# Side-chain replacements in a minibinder against RuvC

The target was the crossover junction endodeoxyribonuclease RuvC of *Methylorubrum extorquens*, a member of the enzyme family that resolves Holliday junctions. Its site was mostly helical, with adjoining loops and a short stretch of strand, and mixed hydrophobic patches with charged side chains.

Target sequence: MTTDVRILGIDPGLRRTGWGLITARGSKLSYLACGVVTSDGDLPLALRLRELHEGLTRIVTTYTPDEVSVEETFVNKDAQATLKLGHARAVALLVPALAGLPVAEYAANLVKKTVAGNGHAEKVQIQAMVKFLLPKAEFKLADAADALAIAITHASHRGAIALDRRHAVAAGGGPGAARIAAALARLDR

Starting binder, 91 residues: DPTEMILRILITWLKNAAEDFLKAVRATDSADLIENAVLWLAVNISFIQNSLEYLDREAETHPPSEEAKRLARELRRKIEAVKREAKALFQ

Backbone model:
């Protein structure tokens, strides 16, 4: 990959939605920005969702990401918490979709496995690896670090998505054996 | 030691990537899906190698512990083994 791709990661939450932005040029990752969009807990749900929508829209218009990744965070013990997360997640998906951006979704355990090598990794391990992989990152809150981890996860997996798109569009790349050989040659780079 | 922790995570990352690669390749005869699995493995190895290069530069000014040196050598050997094993599948 010779072209920089801007990847926005989103960690949905009704009170706080983390966002993180990186560039990927092949396997080279660079930090761009991160932060948290908040909603006022004293407002009715509809207005809180509007605040999240407005904040995420500002991020998309300001930073012009090429691809968006969202975590499938799951809370199964409290029906109200699950619903609130579901509402926030809907906004996190809708904003980039309205902007015409491709959105990929990743399970929380896949994000942890990708970034820290363990699907049950501790918060401190996630944050340490995010800071190691993105040395210029300056995050104040765990939500932003988690969003960067989601963006890193997408950078690692987007190659599979790009191949699927090429397969769906291209009617005849080279023979399969030649494509596999070319892919194997990339291991030596 | 932060360097040792990072190296242990990278070794685990490589192991998981190699295992997932083998699962994907063994699950299909599709050349397109096999190409995808190889490209995915290559991206993951590149992330790990870039991380090792960064740690090598850090070692020039802040000598690593003996355990960190051992882990780095182990990681380098495992990277090459994974590359050889991946290529050997397609002879």
């Amino acid at each position: 990959m010779t072209t920089d791709v801007r990847i926005l990661g989103i960690d949905p939450g009704l009170r706080r939605t983390g966002w993180g932005l990186i560039t990927a040029r092949g396997s080279k990752l660079s930090y761009l920005a991160c932060g948290v969009v908040t909603s006022d807990g004293d407002l009715p749900l509809a207005l809180r969702l509007r605040e999240l929508h407005e904040g995420l829209t500002r991020i998309v218009t300001t930073y012009t990401p090429d691809e968006v990744s969202v975590e499938e965070t799951f809370v199964n013990k409290d029906a109200q918490a699950t619903l609130k997360l579901g509402h926030a997640r809907a906004v996190a998906l809708l904003v980039p979709a309205l902007a015409g951006l491709p959105v990929a979704e990743y399970a929380a355990n896949l994000v942890k496995k990708t970034v820290a090598g363990n699907g049950h990794a501790e918060k401190v391990q996630i944050q340490a690896m995010v800071k190691f992989l993105l040395p210029k990152a300056e995050f104040k809150l765990a939500d932003a670090a988690d969003a960067l981890a989601i963006a890193i996860t997408h950078a690692s997996h987007r190659g599979a998505i790009a191949l699927d798109r090429r397969h769906a569009v291209a009617a005849g790349g080279g023979p399969g054996a030649a494509r596999i050989a070319a892919a194997l040659a990339r291991l030596d780079r | 030691d932060p360097t040792e922790m990072i190296l242990r995570i990278l070794i685990t990352w490589l192991k998981n990537a190699a295992e997932d690669f083998l699962k994907a390749v063994r699950a299909t005869d599709s050349a397109d899906l096999i190409e995808n699995a190889v490209l995915w493995l290559a991206v993951n190895i590149s992330f790990i190698q870039n991380s090792l290069e960064y740690l090598d530069r850090e070692a020039e000014t802040h000598p690593p512990s003996e355990e960190a040196k051992r882990l780095a050598r182990e990681l380098r050997r495992k990277i090459e083994a994974v590359k050889r094993e991946a290529k050997a599948l397609f002879q």

All structures and effects on binding described here were computed, not measured.

At the start, binder helix 1 lay against target Lys113, Gly117 and Met129. Helix 2 ran from target Arg179 past Ser156 to Ser27 and Phe132, while helix 3 met target Ile180, Leu184, Leu187 and Asp188. Each trial altered the best design so far and was compared with it.

Trial 1. Leu39Tyr with Phe90Trp was predicted to destabilize the complex. Binder Leu39 had rested on target Ala183, and Phe90 on target Ile180 and Leu184. Larger rings may have crowded this target helix, but the variant could not be placed reliably enough to tell. The starting design was retained.

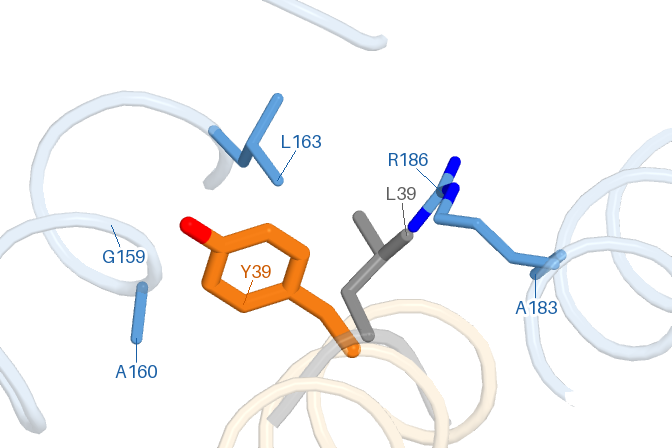
Leu39Tyr near target Leu163 and Ala183, with the old side chain gray, the new one orange and target residues blue. Dashes in these pictures mark polar contacts in a single prediction; some don't hold up in repeat predictions, and the text doesn't count them.

Trial 2. For Leu39Pro with Phe47Leu, the predicted binding outlook was negative. In binder helix 2, Leu39 had touched target Ala183, and Phe47 had covered target Ser27, Leu29, Ala155 and Ser156. Proline can disrupt a helix and leucine offers less surface than phenylalanine, but no dependable model of the complex emerged to support either explanation. Neither was kept.

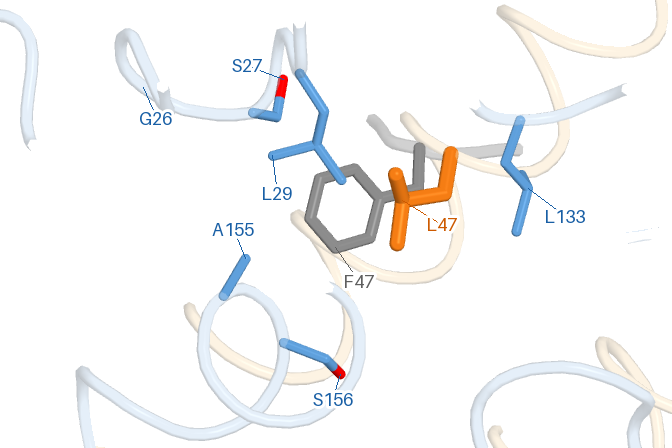
Phe47Leu near target Ser27, Leu29, Ala155 and Ser156.

Trial 3. The computed call for Trp13Arg with Val43Tyr was a large gain in binding. In helix 1, Trp13 had lain against target Met129 and Leu133, whereas Arg13 hydrogen-bonded to target Ser156 and the Thr114 backbone. In helix 2, Tyr43 kept valine's contact with target Ser156, reached Ser27 and bonded to the Ala155 backbone. Long side chains with polar tips probably suited these exposed polar groups, although their contributions could not be separated. Both were carried forward.

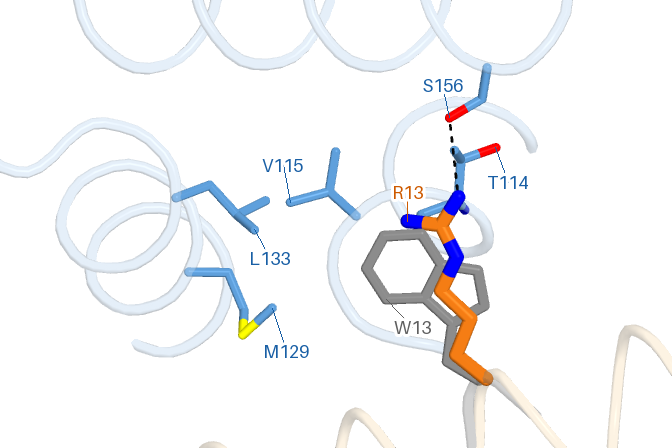
Trp13Arg among target Thr114, Met129, Leu133 and Ser156.

Trial 4. The variant with Glu35Arg and Phe47Ile was modelled as a much weaker binder. Glu35, in helix 2, had formed salt bridges with target Arg166 and Arg179 and a hydrogen bond with His167. Arg35 merely leaned on Arg179, plausibly bringing like charges together. Binder position 47 also shifted from target Leu133 to Ser27 and Leu29. The pair was dropped.

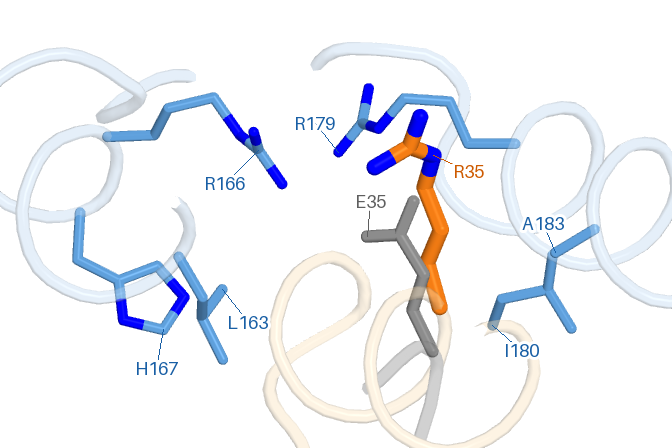
Glu35Arg near target Arg166, His167 and Arg179.

Trial 5. With Ile6Val and Phe90Arg introduced, binding was expected to stay about the same. Val6, in helix 1, preserved isoleucine's hydrophobic contacts with target Met129 and Phe132. Arg90, in helix 3, lost target Ile180 but still touched Leu184, perhaps through its aliphatic stem. The best design so far was unchanged.

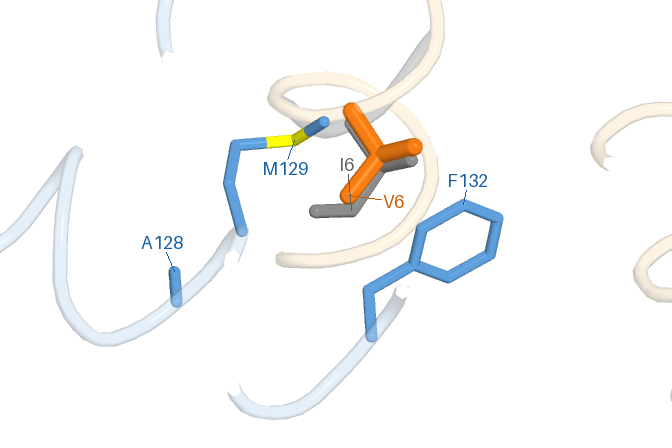
Ile6Val beside target Ala128, Met129 and Phe132.

Trial 6. Ile6Val with Leu10Tyr was predicted to destabilize the complex greatly. Binder Leu10 had only grazed target Met129; Tyr10 pressed against Met129 and Phe132, while binder Val6 lost Met129. Since valine had appeared in a neutral pair in trial 5, crowding by tyrosine seemed the likelier cause. Both were discarded.

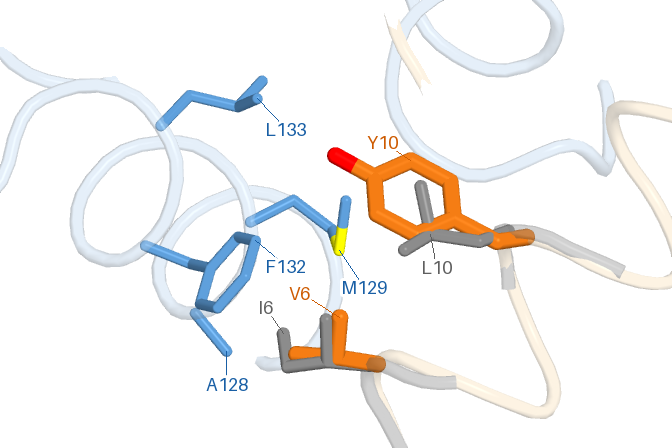
Ile6Val and Leu10Tyr beside target Met129 and Phe132.

Trial 7. For Asn44His with Phe47Val, the computed outlook for binding was negative. Binder Asn44 had lacked a consistent partner, and His44 scarcely reached target Ser156. Val47 met target Ser27 in place of Leu133, and binder Arg13 lost its bond to Ser156. Removing the aromatic ring may have loosened the middle of the interface. Neither was kept.

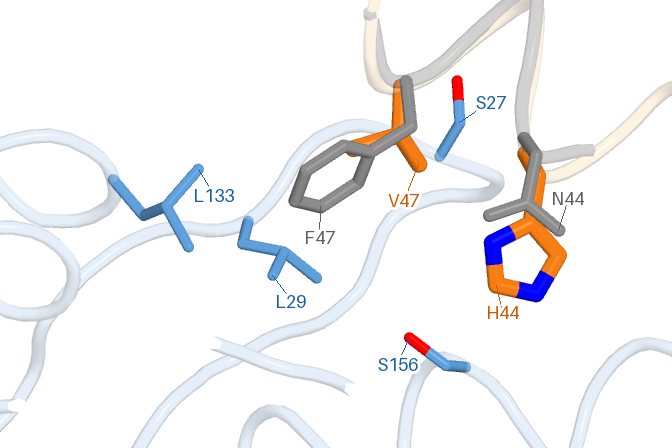
Asn44His and Phe47Val near target Ser27, Leu133 and Ser156.

Trial 8. The modelled binding call for Lys87Pro with Phe90Met was a loss. Pro87 gave up lysine's salt bridge to target Asp188, and Met90 retained target Ile180 but not Leu184. Binder Leu41 and Ala42 also lost their contacts with that target helix. Proline may additionally have distorted binder helix 3. The pair was set aside.

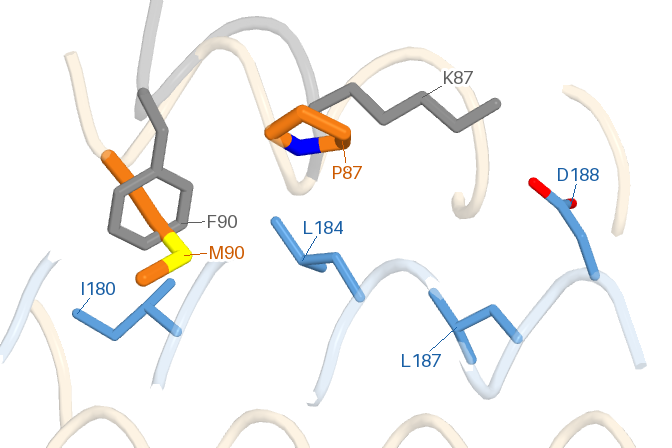
Lys87Pro and Phe90Met facing target Ile180, Leu184 and Asp188.

Trial 9. The variant with Thr12Gln and Trp40Gln was modelled as a stronger binder. Gln12, like threonine, lay against target Gly117. In helix 2, Trp40 had covered target Ser156 and His157, whereas Gln40 hydrogen-bonded to the Ser156 backbone. An amide may have fitted this polar spot better than a bulky ring, even though binder Arg13 lost its own bond to Ser156. Both replacements were carried forward.

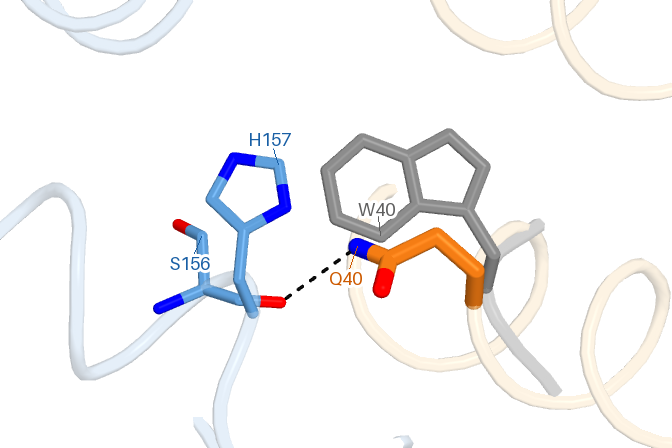
Trp40Gln beside target Ser156 and His157.

Trial 10. With Ile6Tyr and Tyr54Met introduced, little change in binding was expected. Tyr6 added target Ala128 to isoleucine's partners, Met129 and Phe132. Met54, in helix 2, added target Leu133 to tyrosine's partners, Phe132 and Pro135. The wider hydrophobic contact brought no evident benefit, and neither was adopted.

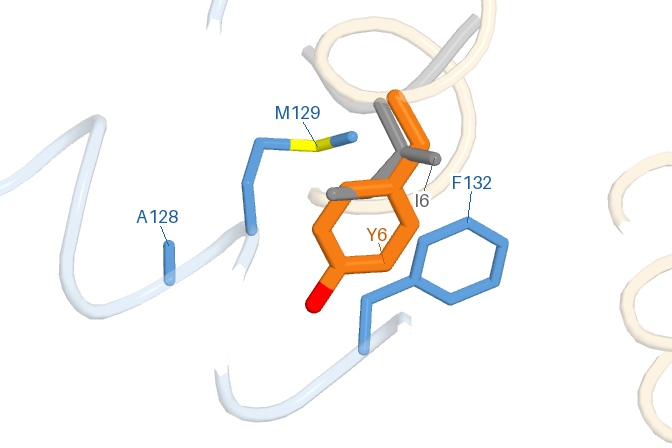
Ile6Tyr beside target Ala128, Met129 and Phe132.

Trial 11. Asn36Ile with Ser51Gly was predicted to leave the complex about as stable as before. In helix 2, Asn36 had brushed target Ala160 and Leu163; Ile36 settled against both, as well as Asp164 and His167. Gly51 largely surrendered serine's contact with target Phe132, so a gain and a loss may have cancelled. Neither was retained.

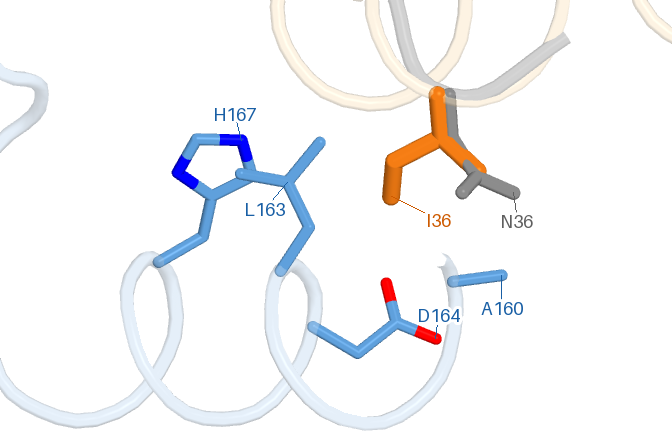
Asn36Ile near target Ala160, Leu163, Asp164 and His167.

Trial 12. For Asn36Asp with Leu41Phe, the predicted binding outlook was neutral. Asp36 stayed peripheral, just reaching target Ala162, and Phe41 rested on target Leu187 as leucine had. Each apparently filled much the same role as its predecessor, and the best design so far stood.

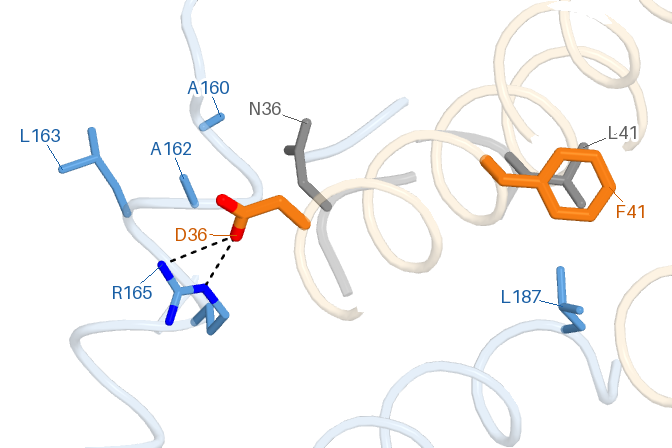
Asn36Asp and Leu41Phe with target Ala160, Ala162 and Leu187.

Trial 13. The computed call for Gln12Leu with Tyr54Gln was a gain in binding. Leu12 remained against target Gly117. Gln54 lost tyrosine's contact with target Pro135 but stayed on Phe132 and hydrogen-bonded to its backbone. Binder Met5 also reached target Gln125, and Arg13 regained target Ser156. The new backbone bond, leucine's preference for helices, or both may have helped. The pair was carried forward.

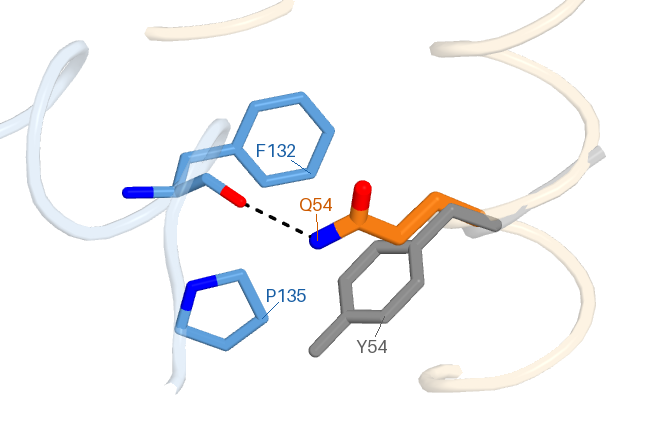
Tyr54Gln beside target Phe132 and Pro135.

Trial 14. The variant with Tyr43Ser and Phe47Glu was modelled as a weaker binder. Tyr43 had spanned target Gly26, Ser27 and Ser156 and bonded to the Ala155 backbone, while the short Ser43 hardly reached Ser27. Glu47 left target Leu133 for Ser27, perhaps because a carboxylate was ill suited to a hydrophobic partner. Both were dropped.

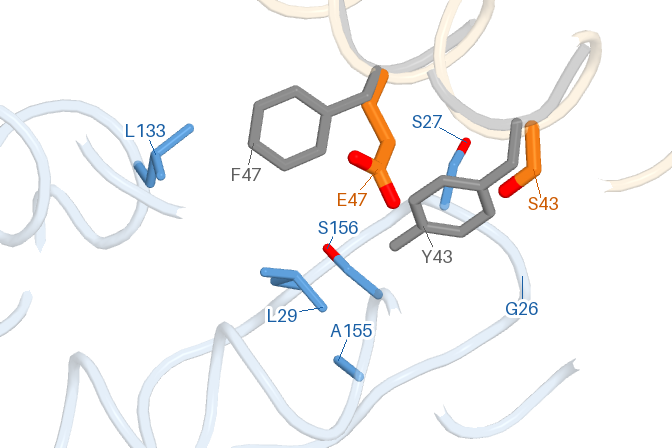
Tyr43Ser and Phe47Glu near target Ser27, Leu133, Ala155 and Ser156.

Trial 15. With Ile34Val and Ala42Ile introduced into helix 2, binding was expected to remain similar. Val34 kept isoleucine's contact with target Ile180, and Ile42 touched target Leu187 as well as alanine's partner, Arg186. This face seemed tolerant of modest changes in aliphatic size. Neither was adopted.

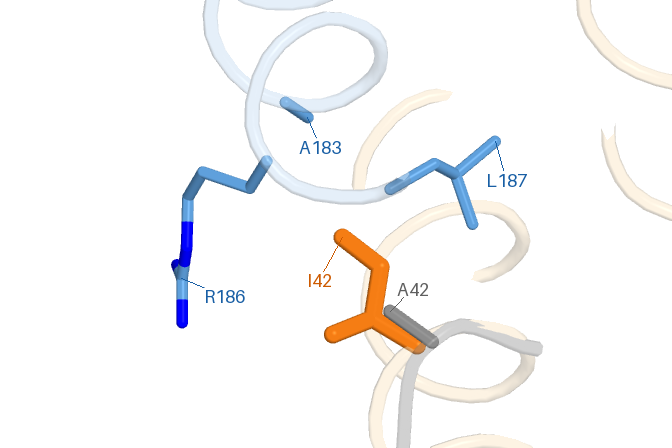
Ala42Ile facing target Ala183, Arg186 and Leu187.

Trial 16. Val38Phe with Tyr43His was predicted to destabilize the complex. Phe38 kept target Leu184 but exchanged Ala183 for Ile180. His43 retained only target Ser27, probably being too short for tyrosine's bond to the Ala155 backbone. As in trial 14, binder Arg13 lost its bond to target Ser156. The pair was discarded.

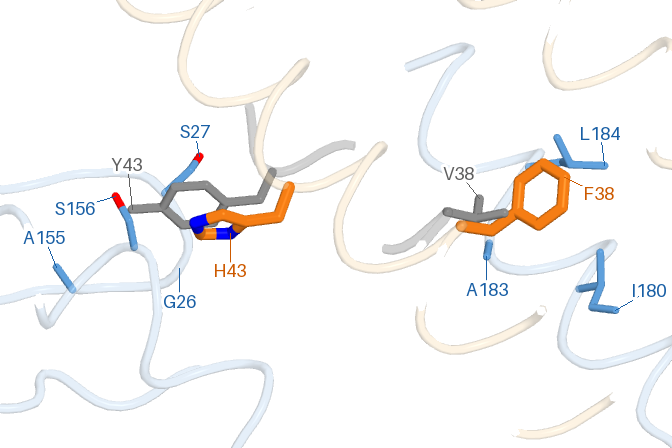
Val38Phe and Tyr43His with target Ser27, Ala155, Ile180 and Leu184.

The best design overall came from trial 13 and was predicted to bind far better than the start. It differed by Thr12Leu (by way of glutamine), Trp13Arg, Trp40Gln, Val43Tyr and Tyr54Gln.

Final binder: DPTEMILRILILRLKNAAEDFLKAVRATDSADLIENAVLQLAYNISFIQNSLEQLDREAETHPPSEEAKRLARELRRKIEAVKREAKALFQ

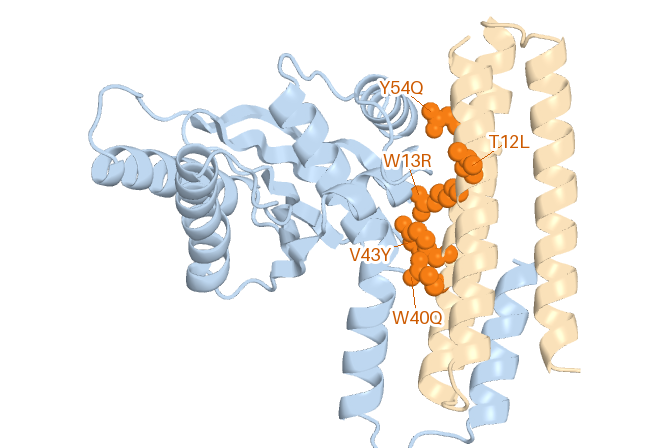
The final complex, with the target pale blue, the binder pale orange and side chains that differ from the start as orange spheres.

The predictions favored polar side chains able to reach the target's backbone: binder Arg13 to target Thr114, Gln40 to Ser156, Tyr43 to Ala155 and Gln54 to Phe132. They also favored keeping binder Glu35 opposite target Arg166 and Arg179, and binder Lys87 opposite target Asp188. Hydrophobic support came from binder Ile6, Leu12, Val38, Phe47 and Phe90, although positions 6 and 90 tolerated some change.

Because replacements came in pairs, individual preferences remained inferences. With that caution, the predictions argued against a positive charge at binder position 35, a bulky ring at 10, shorter side chains at 43, loss of phenylalanine at 47 and proline within the helices. Extra hydrophobic contact did not by itself ensure a predicted gain.